Biochemist: The target is a DUF5133 domain-containing protein from an unclassified Streptomyces, possibly one domain of it: MITPPPQTLRALLARYAEACVRMLEADTAARRRVVQDTAYTLCVATGTCDIKDALAEADRLLAEGRSDASVRRPGAGRDQAGQTLVA

The starting binder is a nanobody: QVQLVESGGGLVQAGDSLRLSCAASGRYLSEPALGWFRQAPGKERERVASIFFGQIFIDYADSVKGRFTISRDNAKRTLYLQMNTLKPEDTAVYYCAALTFSYKPYWGQGTQVTVSS

Predicted starting complex, target first:
């Protein structure tokens, strides 16, 4: 089992998120297929069988990488709290 | 069944701020995607901001970047849209939306935001 690089995993998550937003904009068979395809890609990348498990595993993998850095570094509270948006 | 209810809309002047709220009545669902959309008269509905639940992944339409902020409360029961530096082109009905894990979208009734020049 090969863990994808964090950058690759974030890109796959972004593709899934975009597909979900497009489904919200208009519920079409083509857009549903894109959600399903991007969900499948996340499952393959995370070694899981469904999208709920894929999202949980992606979150664990990204946190695990951060956890390794945290163990070596003063730790706590990462500057990243909330900075996915200014708020 | 999940019902989304928006509030916080109103009439304001250009440059003003508003904060929209969206709450789910009933039980809270772990939706993979939540978002704010808007529709101006005679225009297609457009995405404003989205947040990916389970991961902190947030996306904005180019037209609102730097002015609008999507967020959630700690109990994950309320979705917010902070709208700063409002412009007349922001005038629209604003909708809260969610996509379930079974790929079913659902929407609130909308709240009117009107920005006069």
């Amino acid at each position: 089992m090969i863990t994808p690089p964090p950058q690759t995993l974030r890109a796959l998550l972004a593709r899934y998120a975009e597909a979900c937003v497009r489904m919200l904009e208009a519920d079409t068979a083509a857009r549903r297929r894109v959600v399903q395809d991007t969900a499948y890609t996340l499952c393959v990348a995370t070694g899981t069988c469904d999208i709920k498990d894929a999202l949980a595993e992606a979150d664990r993998l990204l946190a695990e990488g951060r956890s390794d850095a945290s163990v070596r570094r003063p730790g706590a509270g990462r500057d990243q709290a909330g900075q996915t948006l200014v708020a | 069944q999940v019902q989304l209810v928006e509030s916080g809309g109103g009439l304001v002047q250009a440059g003003d701020s508003l904060r929209l709220s969206c709450a789910a009545s009933g039980r809270y669902l772990s939706e993979p995607a939540l978002g704010w959309f808007r529709q101006a008269p005679g225009k297609e509905r457009e995405r404003v901001a989205s947040i990916f639940f389970g991961q902190i992944f947030i996306d904005y339409a180019d037209s609102v970047k730097g002015r609008f902020t999507i967020s959630r409360d700690n109990a994950k029961r309320t979705l917010y849209l902070q709208m700063n530096t409002l412009k007349p082109e922001d005038t629209a009905v604003y909708y809260c939306a969610a996509l379930t894990f079974s790929y079913k979208p659902y929407w609130g009734q909308g709240t009117q935001v009107t920005v006069s020049s």

How does it sit, numbering each chain sequentially rather than by an antibody scheme?

Structural biologist: All structures and binding outcomes here are computed from modelled interfaces, not measured. The nanobody covers a helical surface. Its CDR1 and CDR2 meet target Y16, A17 and C20, its framework lies against target V21, L24 and E25, and its CDR3 reaches from target M23 and L24 toward V35 and L55.

Biochemist: Binder F52 touches target Y16 and A17, L99 touches target C20, M23 and L24, and F101 touches target I51, K52 and L55. Suppose F52E+L99Y+F101N were introduced. What would happen to binding?

Structural biologist: It would probably weaken. No reliable pose emerges, perhaps because two polar replacements face largely hydrophobic surfaces.

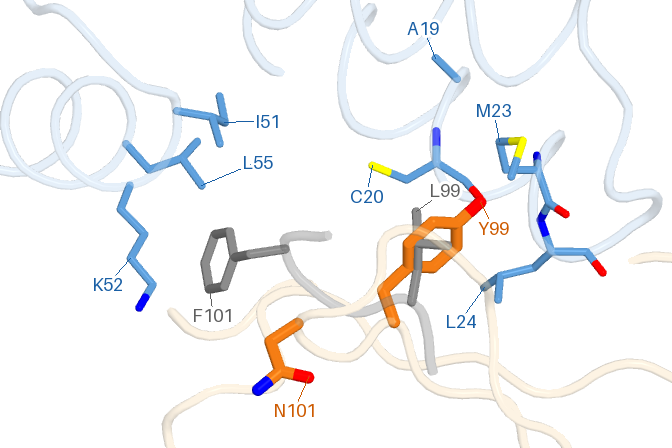
L99Y and F101N laid onto the earlier pose near target C20, M23 and L55, with old side chains gray, new ones orange and target residues blue. Here and below, any dashes link polar atoms that lie close in one sampled model; only those that persist from model to model count as bonds in the text.

Biochemist: Back on the starting design, A33 touches target C20, and Y103 lies against target R32, V35 and Q36. Judge A33F+Y103N: does binding drop?

Structural biologist: No, it is predicted to climb sharply, making this the best design so far. The pose shifts, F33 covers target V21 and L24, and N103's backbone hydrogen-bonds to target R32. Binder R45 bonds to target L24's backbone, and binder R47's backbone to target E25, while binder P105 leaves target D27. The new ring plausibly buries more hydrophobic surface, but either mutation could be responsible.

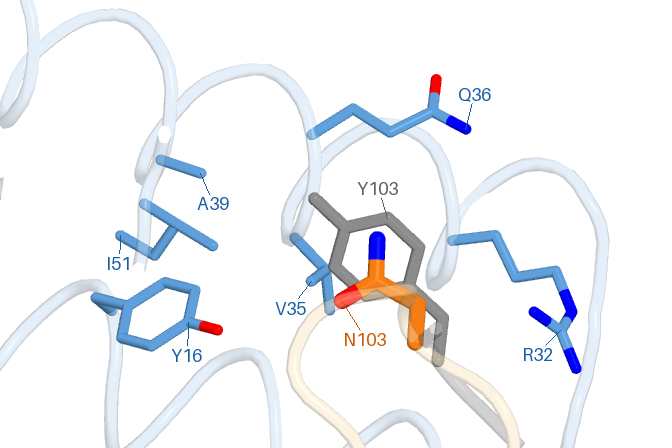
Y103N beside target R32, V35 and Q36.

Biochemist: With both carried forward, F52 touches target Y16, A17 and L55, and L99 still meets target C20, M23 and L24. Is F52G+L99A an improvement?

Structural biologist: No, it's a large predicted step backward. The binder cannot be placed with confidence, and trimming both side chains probably leaves hydrophobic gaps.

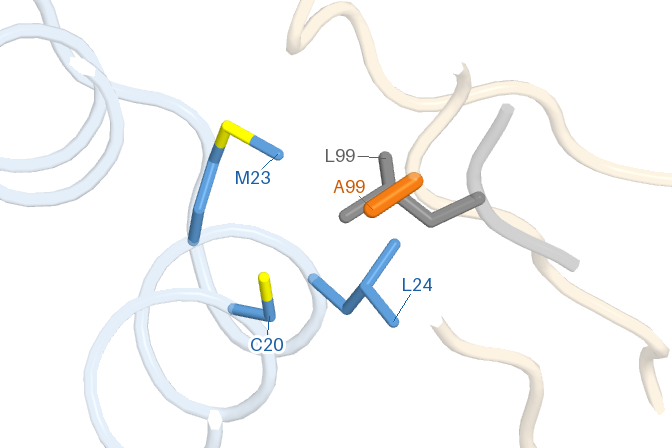
L99A beside target C20, M23 and L24.

Biochemist: L99R+N103D changes that same leucine and the residue bonded to target R32. Does it make a better binder?

Structural biologist: No, a far worse one in the predictions, with no dependable pose. Burying arginine's charge among nonpolar side chains may be costly.

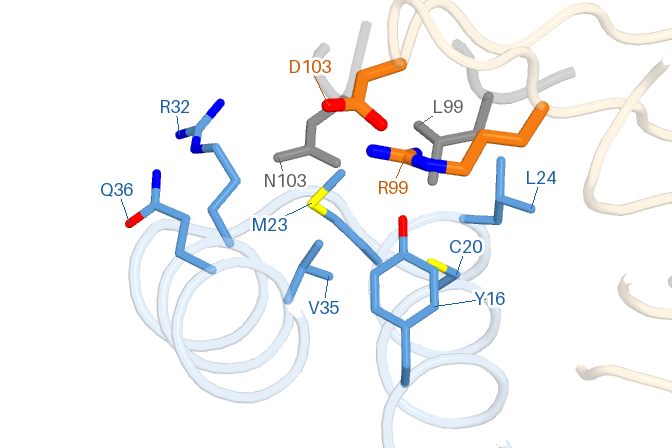
L99R and N103D near target M23, L24 and R32.

Biochemist: Suppose F52Y+L99F were introduced, at the positions facing target Y16 and M23 respectively. What would happen?

Structural biologist: Binding would probably weaken greatly. The placement is uncertain, though these sites may have little tolerance for an added hydroxyl or a bulkier ring.

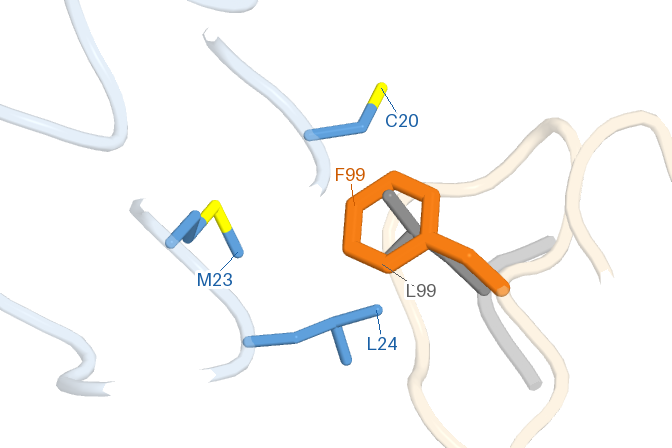
L99F beside target C20, M23 and L24.

Biochemist: Binder F53 rests on target L55, A56 and D59, and L99 on its usual patch. Judge F53R+L99W: does binding drop?

Structural biologist: Yes, predicted binding drops. R53 only grazes target D59, despite their opposite charges. W99 keeps leucine's partners and adds target V35, so the cost may lie in lost packing at binder position 53 or an awkward fit for tryptophan.

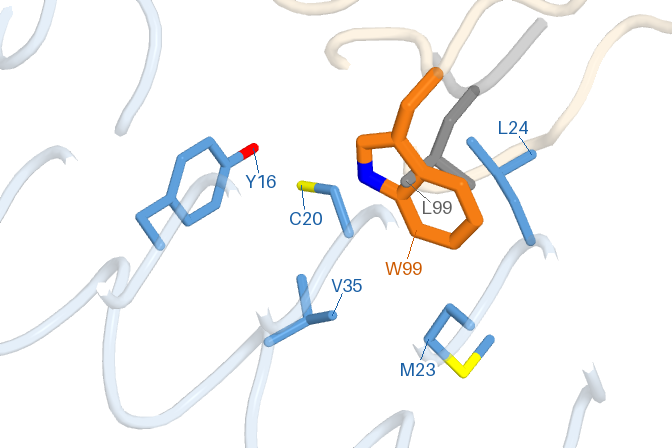
L99W among target C20, M23, L24 and V35.

Biochemist: Binder L29 has no lasting contact, and F57 just brushes target L13 and A14. Is L29D+F57L an improvement over the best design so far?

Structural biologist: Yes, a predicted improvement, and both are kept. L57 settles against target L13 and A14, perhaps fitting where the ring cannot. D29 makes no stable contact, so any contribution from it is unexplained.

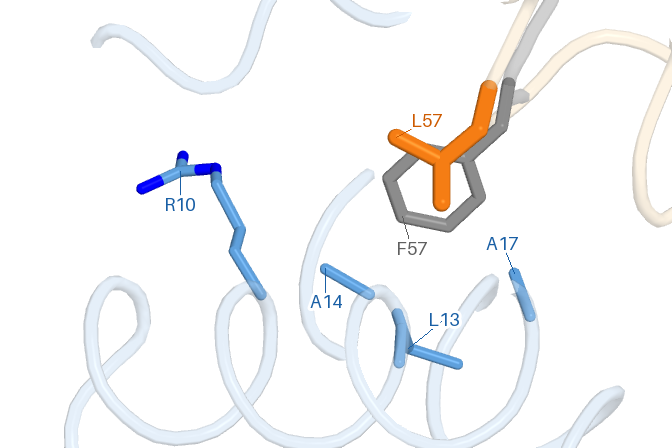
F57L beside target L13, A14 and A17.

Biochemist: Binder P32 grazes target L55, and F33 covers target V21 and L24. Does P32F+F33N make a better binder?

Structural biologist: No, a much worse one, as modelled. F32 finds no steady partner. N33 hydrogen-bonds to target Y16 and binder F37 picks up target V21, but these apparently cannot replace the ring's hydrophobic cover.

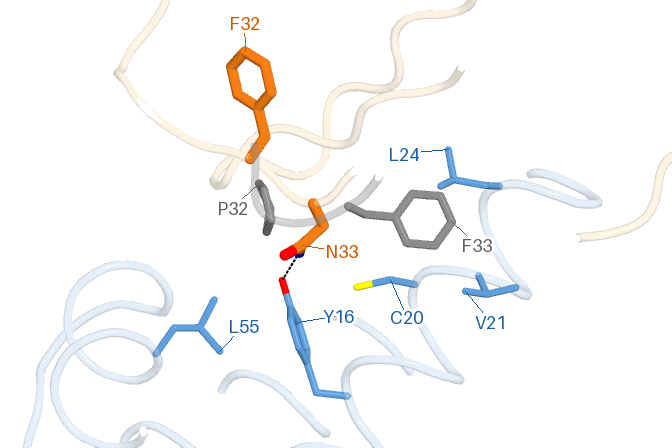
P32F and F33N near target Y16, V21, L24 and L55.

Biochemist: Binder F52 spans target Y16, A17 and L55, and I56 touches target D59. Suppose F52Y+I56Y were introduced?

Structural biologist: Binding would likely fall steeply. Y52 retains only target A17, Y56 disengages, and binder F53 loses target A56. A hydroxyl may keep the ring at binder position 52 from seating fully.

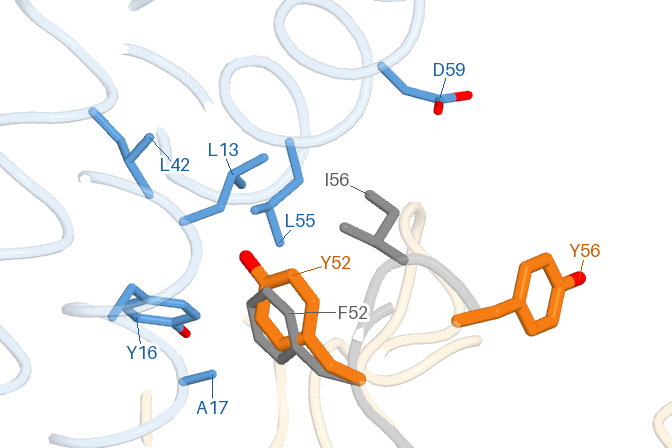
F52Y and I56Y near target Y16, A17, L55 and D59.

Biochemist: Binder F53 meets target L55, A56 and D59, while F101 meets target I51, K52 and L55. Judge F53Y+F101P: does binding drop?

Structural biologist: Yes, it is expected to. Y53 merely skims target L55, P101 hardly reaches target I51, and binder N103 loses its bond to target R32. Proline may distort CDR3, on top of the thinner packing.

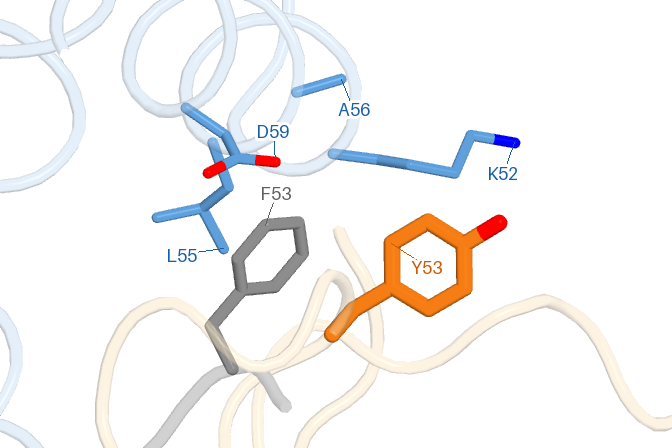
F53Y beside target L55, A56 and D59.

Biochemist: F52L+L57I replaces the ring on target Y16, A17 and L55 and the leucine on target L13 and A14. Is it an improvement?

Structural biologist: No, a predicted step backward. Both keep their partners, with L52 adding target L13 and I57 adding target A17. Packing also spreads elsewhere, although binder R45 loses its bond to target L24. The contacts don't clearly explain this result.

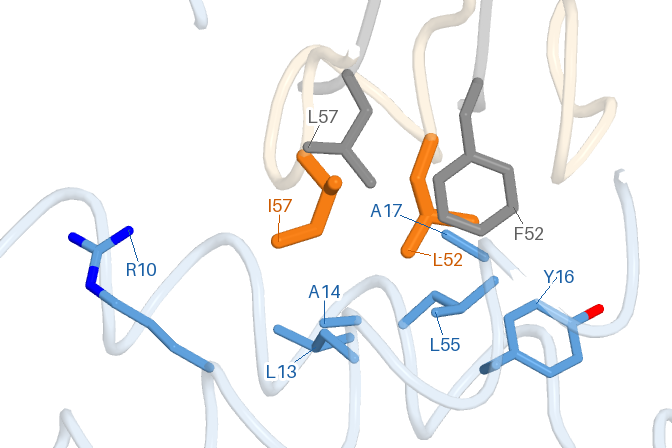
F52L and L57I near target L13, Y16 and A17.

Biochemist: F53L+L57Y changes that same leucine and the ring on target L55, A56 and D59. Does it make a better binder?

Structural biologist: No, predicted binding is about the same, so neither is kept. L53 loses steady contact and Y57 holds only target L13, suggesting that F53's packing is dispensable, unless the tyrosine compensates.

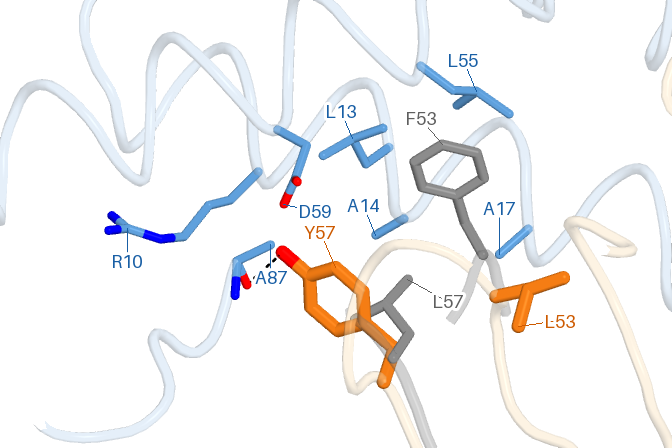
F53L and L57Y near target L13, A14, L55 and D59.

Biochemist: Binder P32 grazes target L55, G54 has no regular partner, and F101 lies on target I51, K52 and L55. Suppose P32V+G54A+F101A were introduced?

Structural biologist: Binding would likely improve, and this becomes the best design so far. V32 presses on target L55, and A54 on target L13 and L55. A101 keeps only target K52, binder F53 loosens from target D59, and binder L99 leaves target L24. Small nonpolar groups filling space around target L55 may outweigh those losses.

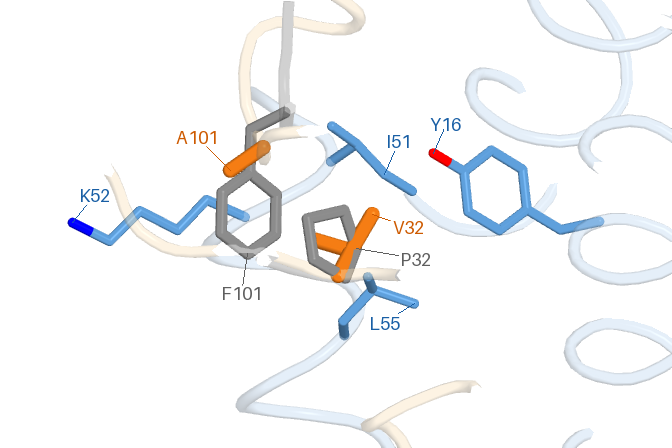
P32V and F101A near target I51, K52 and L55.

Biochemist: Now binder Q55 hydrogen-bonds to target D59 through backbone and side chain, and touches target L62. F53 brushes target D59, and F33 covers target V21 and L24. Judge F33Y+F53L+Q55M: does binding drop?

Structural biologist: Yes, computed binding drops. Y33 keeps only target L24, L53 and M55 have no steady contacts, and binder F52 trades target L13 and L55 for C20. Methionine cannot reproduce glutamine's side-chain bond, which probably contributes.

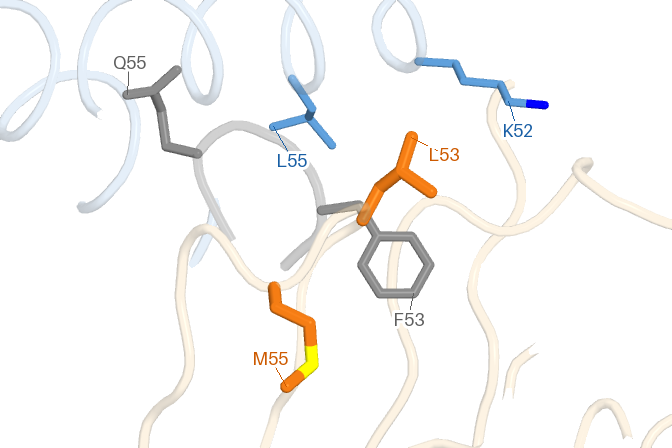
Q55M and F53L near target K52 and L55, with the old binder laid onto the new pose.

Biochemist: Binder V32 meets target L55, Q55 holds target D59, and L99 touches target C20 and M23. Is V32K+Q55E+L99S an improvement?

Structural biologist: No, it's a major predicted setback, without a trustworthy pose. Glutamate may repel target D59, while lysine and serine seem poor matches for hydrophobic patches.

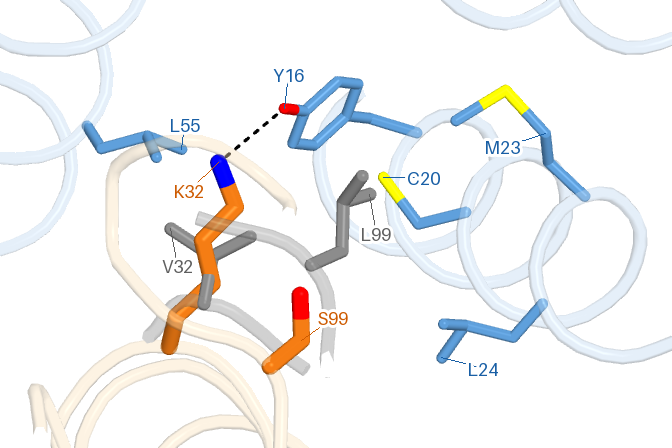
V32K and L99S near target C20, M23 and L55.

Biochemist: Binder F52 now bridges target L13, Y16, A17 and L55, with L99 on target C20 and M23. Does F52V+L99R make a better binder?

Structural biologist: No, a far worse one is predicted. V52 reaches only target A17, and R99 only target M23, despite added packing elsewhere. Valine is probably too short to bridge the helices, and arginine too polar for its site.

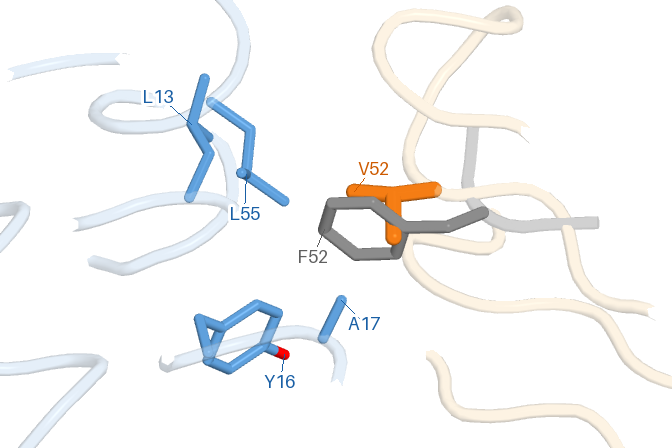
F52V among target L13, Y16, A17 and L55.

Biochemist: Suppose F33V+L99V replaced the ring on target V21 and L24 and the leucine on target C20 and M23. What would happen?

Structural biologist: Binding would probably weaken sharply. V99 touches target C20, M23 and L24, but V33 reaches only target C20, as the starting alanine does. Binder R47 also loses its bond to target E25. New packing by binder A97 and N103 seemingly cannot make up for the missing ring.

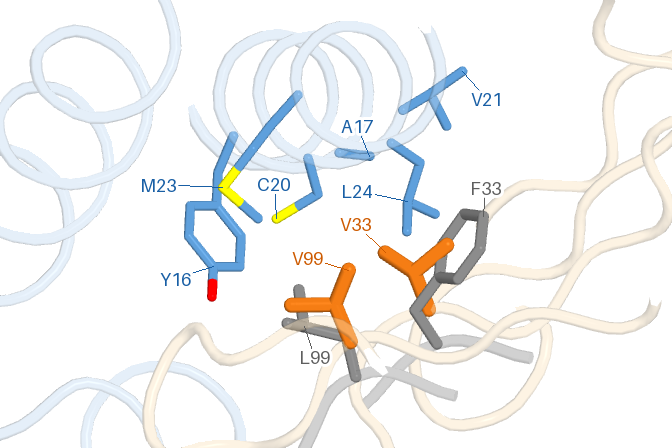
F33V and L99V near target C20, V21, M23 and L24.

Biochemist: Which design is best overall?

Structural biologist: The one carrying L29D+P32V+A33F+G54A+F57L+F101A+Y103N, which has a confidently modelled interface and is predicted to bind far better than the start: QVQLVESGGGLVQAGDSLRLSCAASGRYDSEVFLGWFRQAPGKERERVASIFFAQILIDYADSVKGRFTISRDNAKRTLYLQMNTLKPEDTAVYYCAALTASNKPYWGQGTQVTVSS

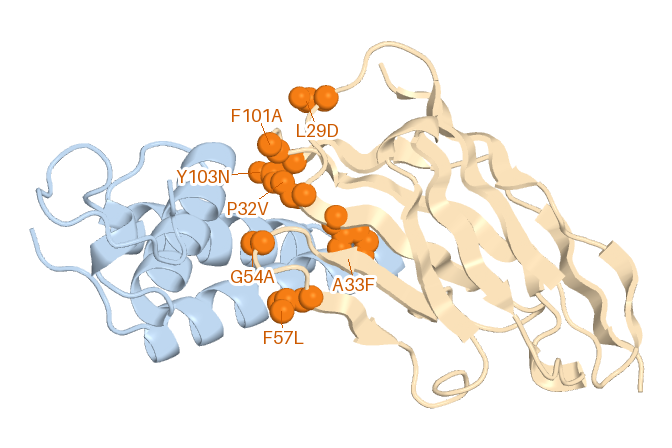
The final complex, with the target pale blue, the binder pale orange and side chains that differ from the start as orange spheres.

Biochemist: What does this target want from a binder?

Structural biologist: The predictions favor closely fitted hydrophobic side chains edged by hydrogen bonds, though every variant combines mutations, so individual preferences are inferences. On the binder, that means phenylalanine at 33 over target V21 and L24, phenylalanine at 52 across target L13, Y16, A17 and L55, and leucine at 99 against target C20 and M23. Small nonpolar residues at binder positions 32 and 54 suit target L55, while 101 and 103 need no ring.

Around that core, they favor keeping binder Q55 bonded to target D59, and framework F37, R45, R47 and W107 around target L24 and E25. They disfavor charges facing the hydrophobic patches, an acid facing target D59, and even conservative replacements of binder F33, F52 or L99.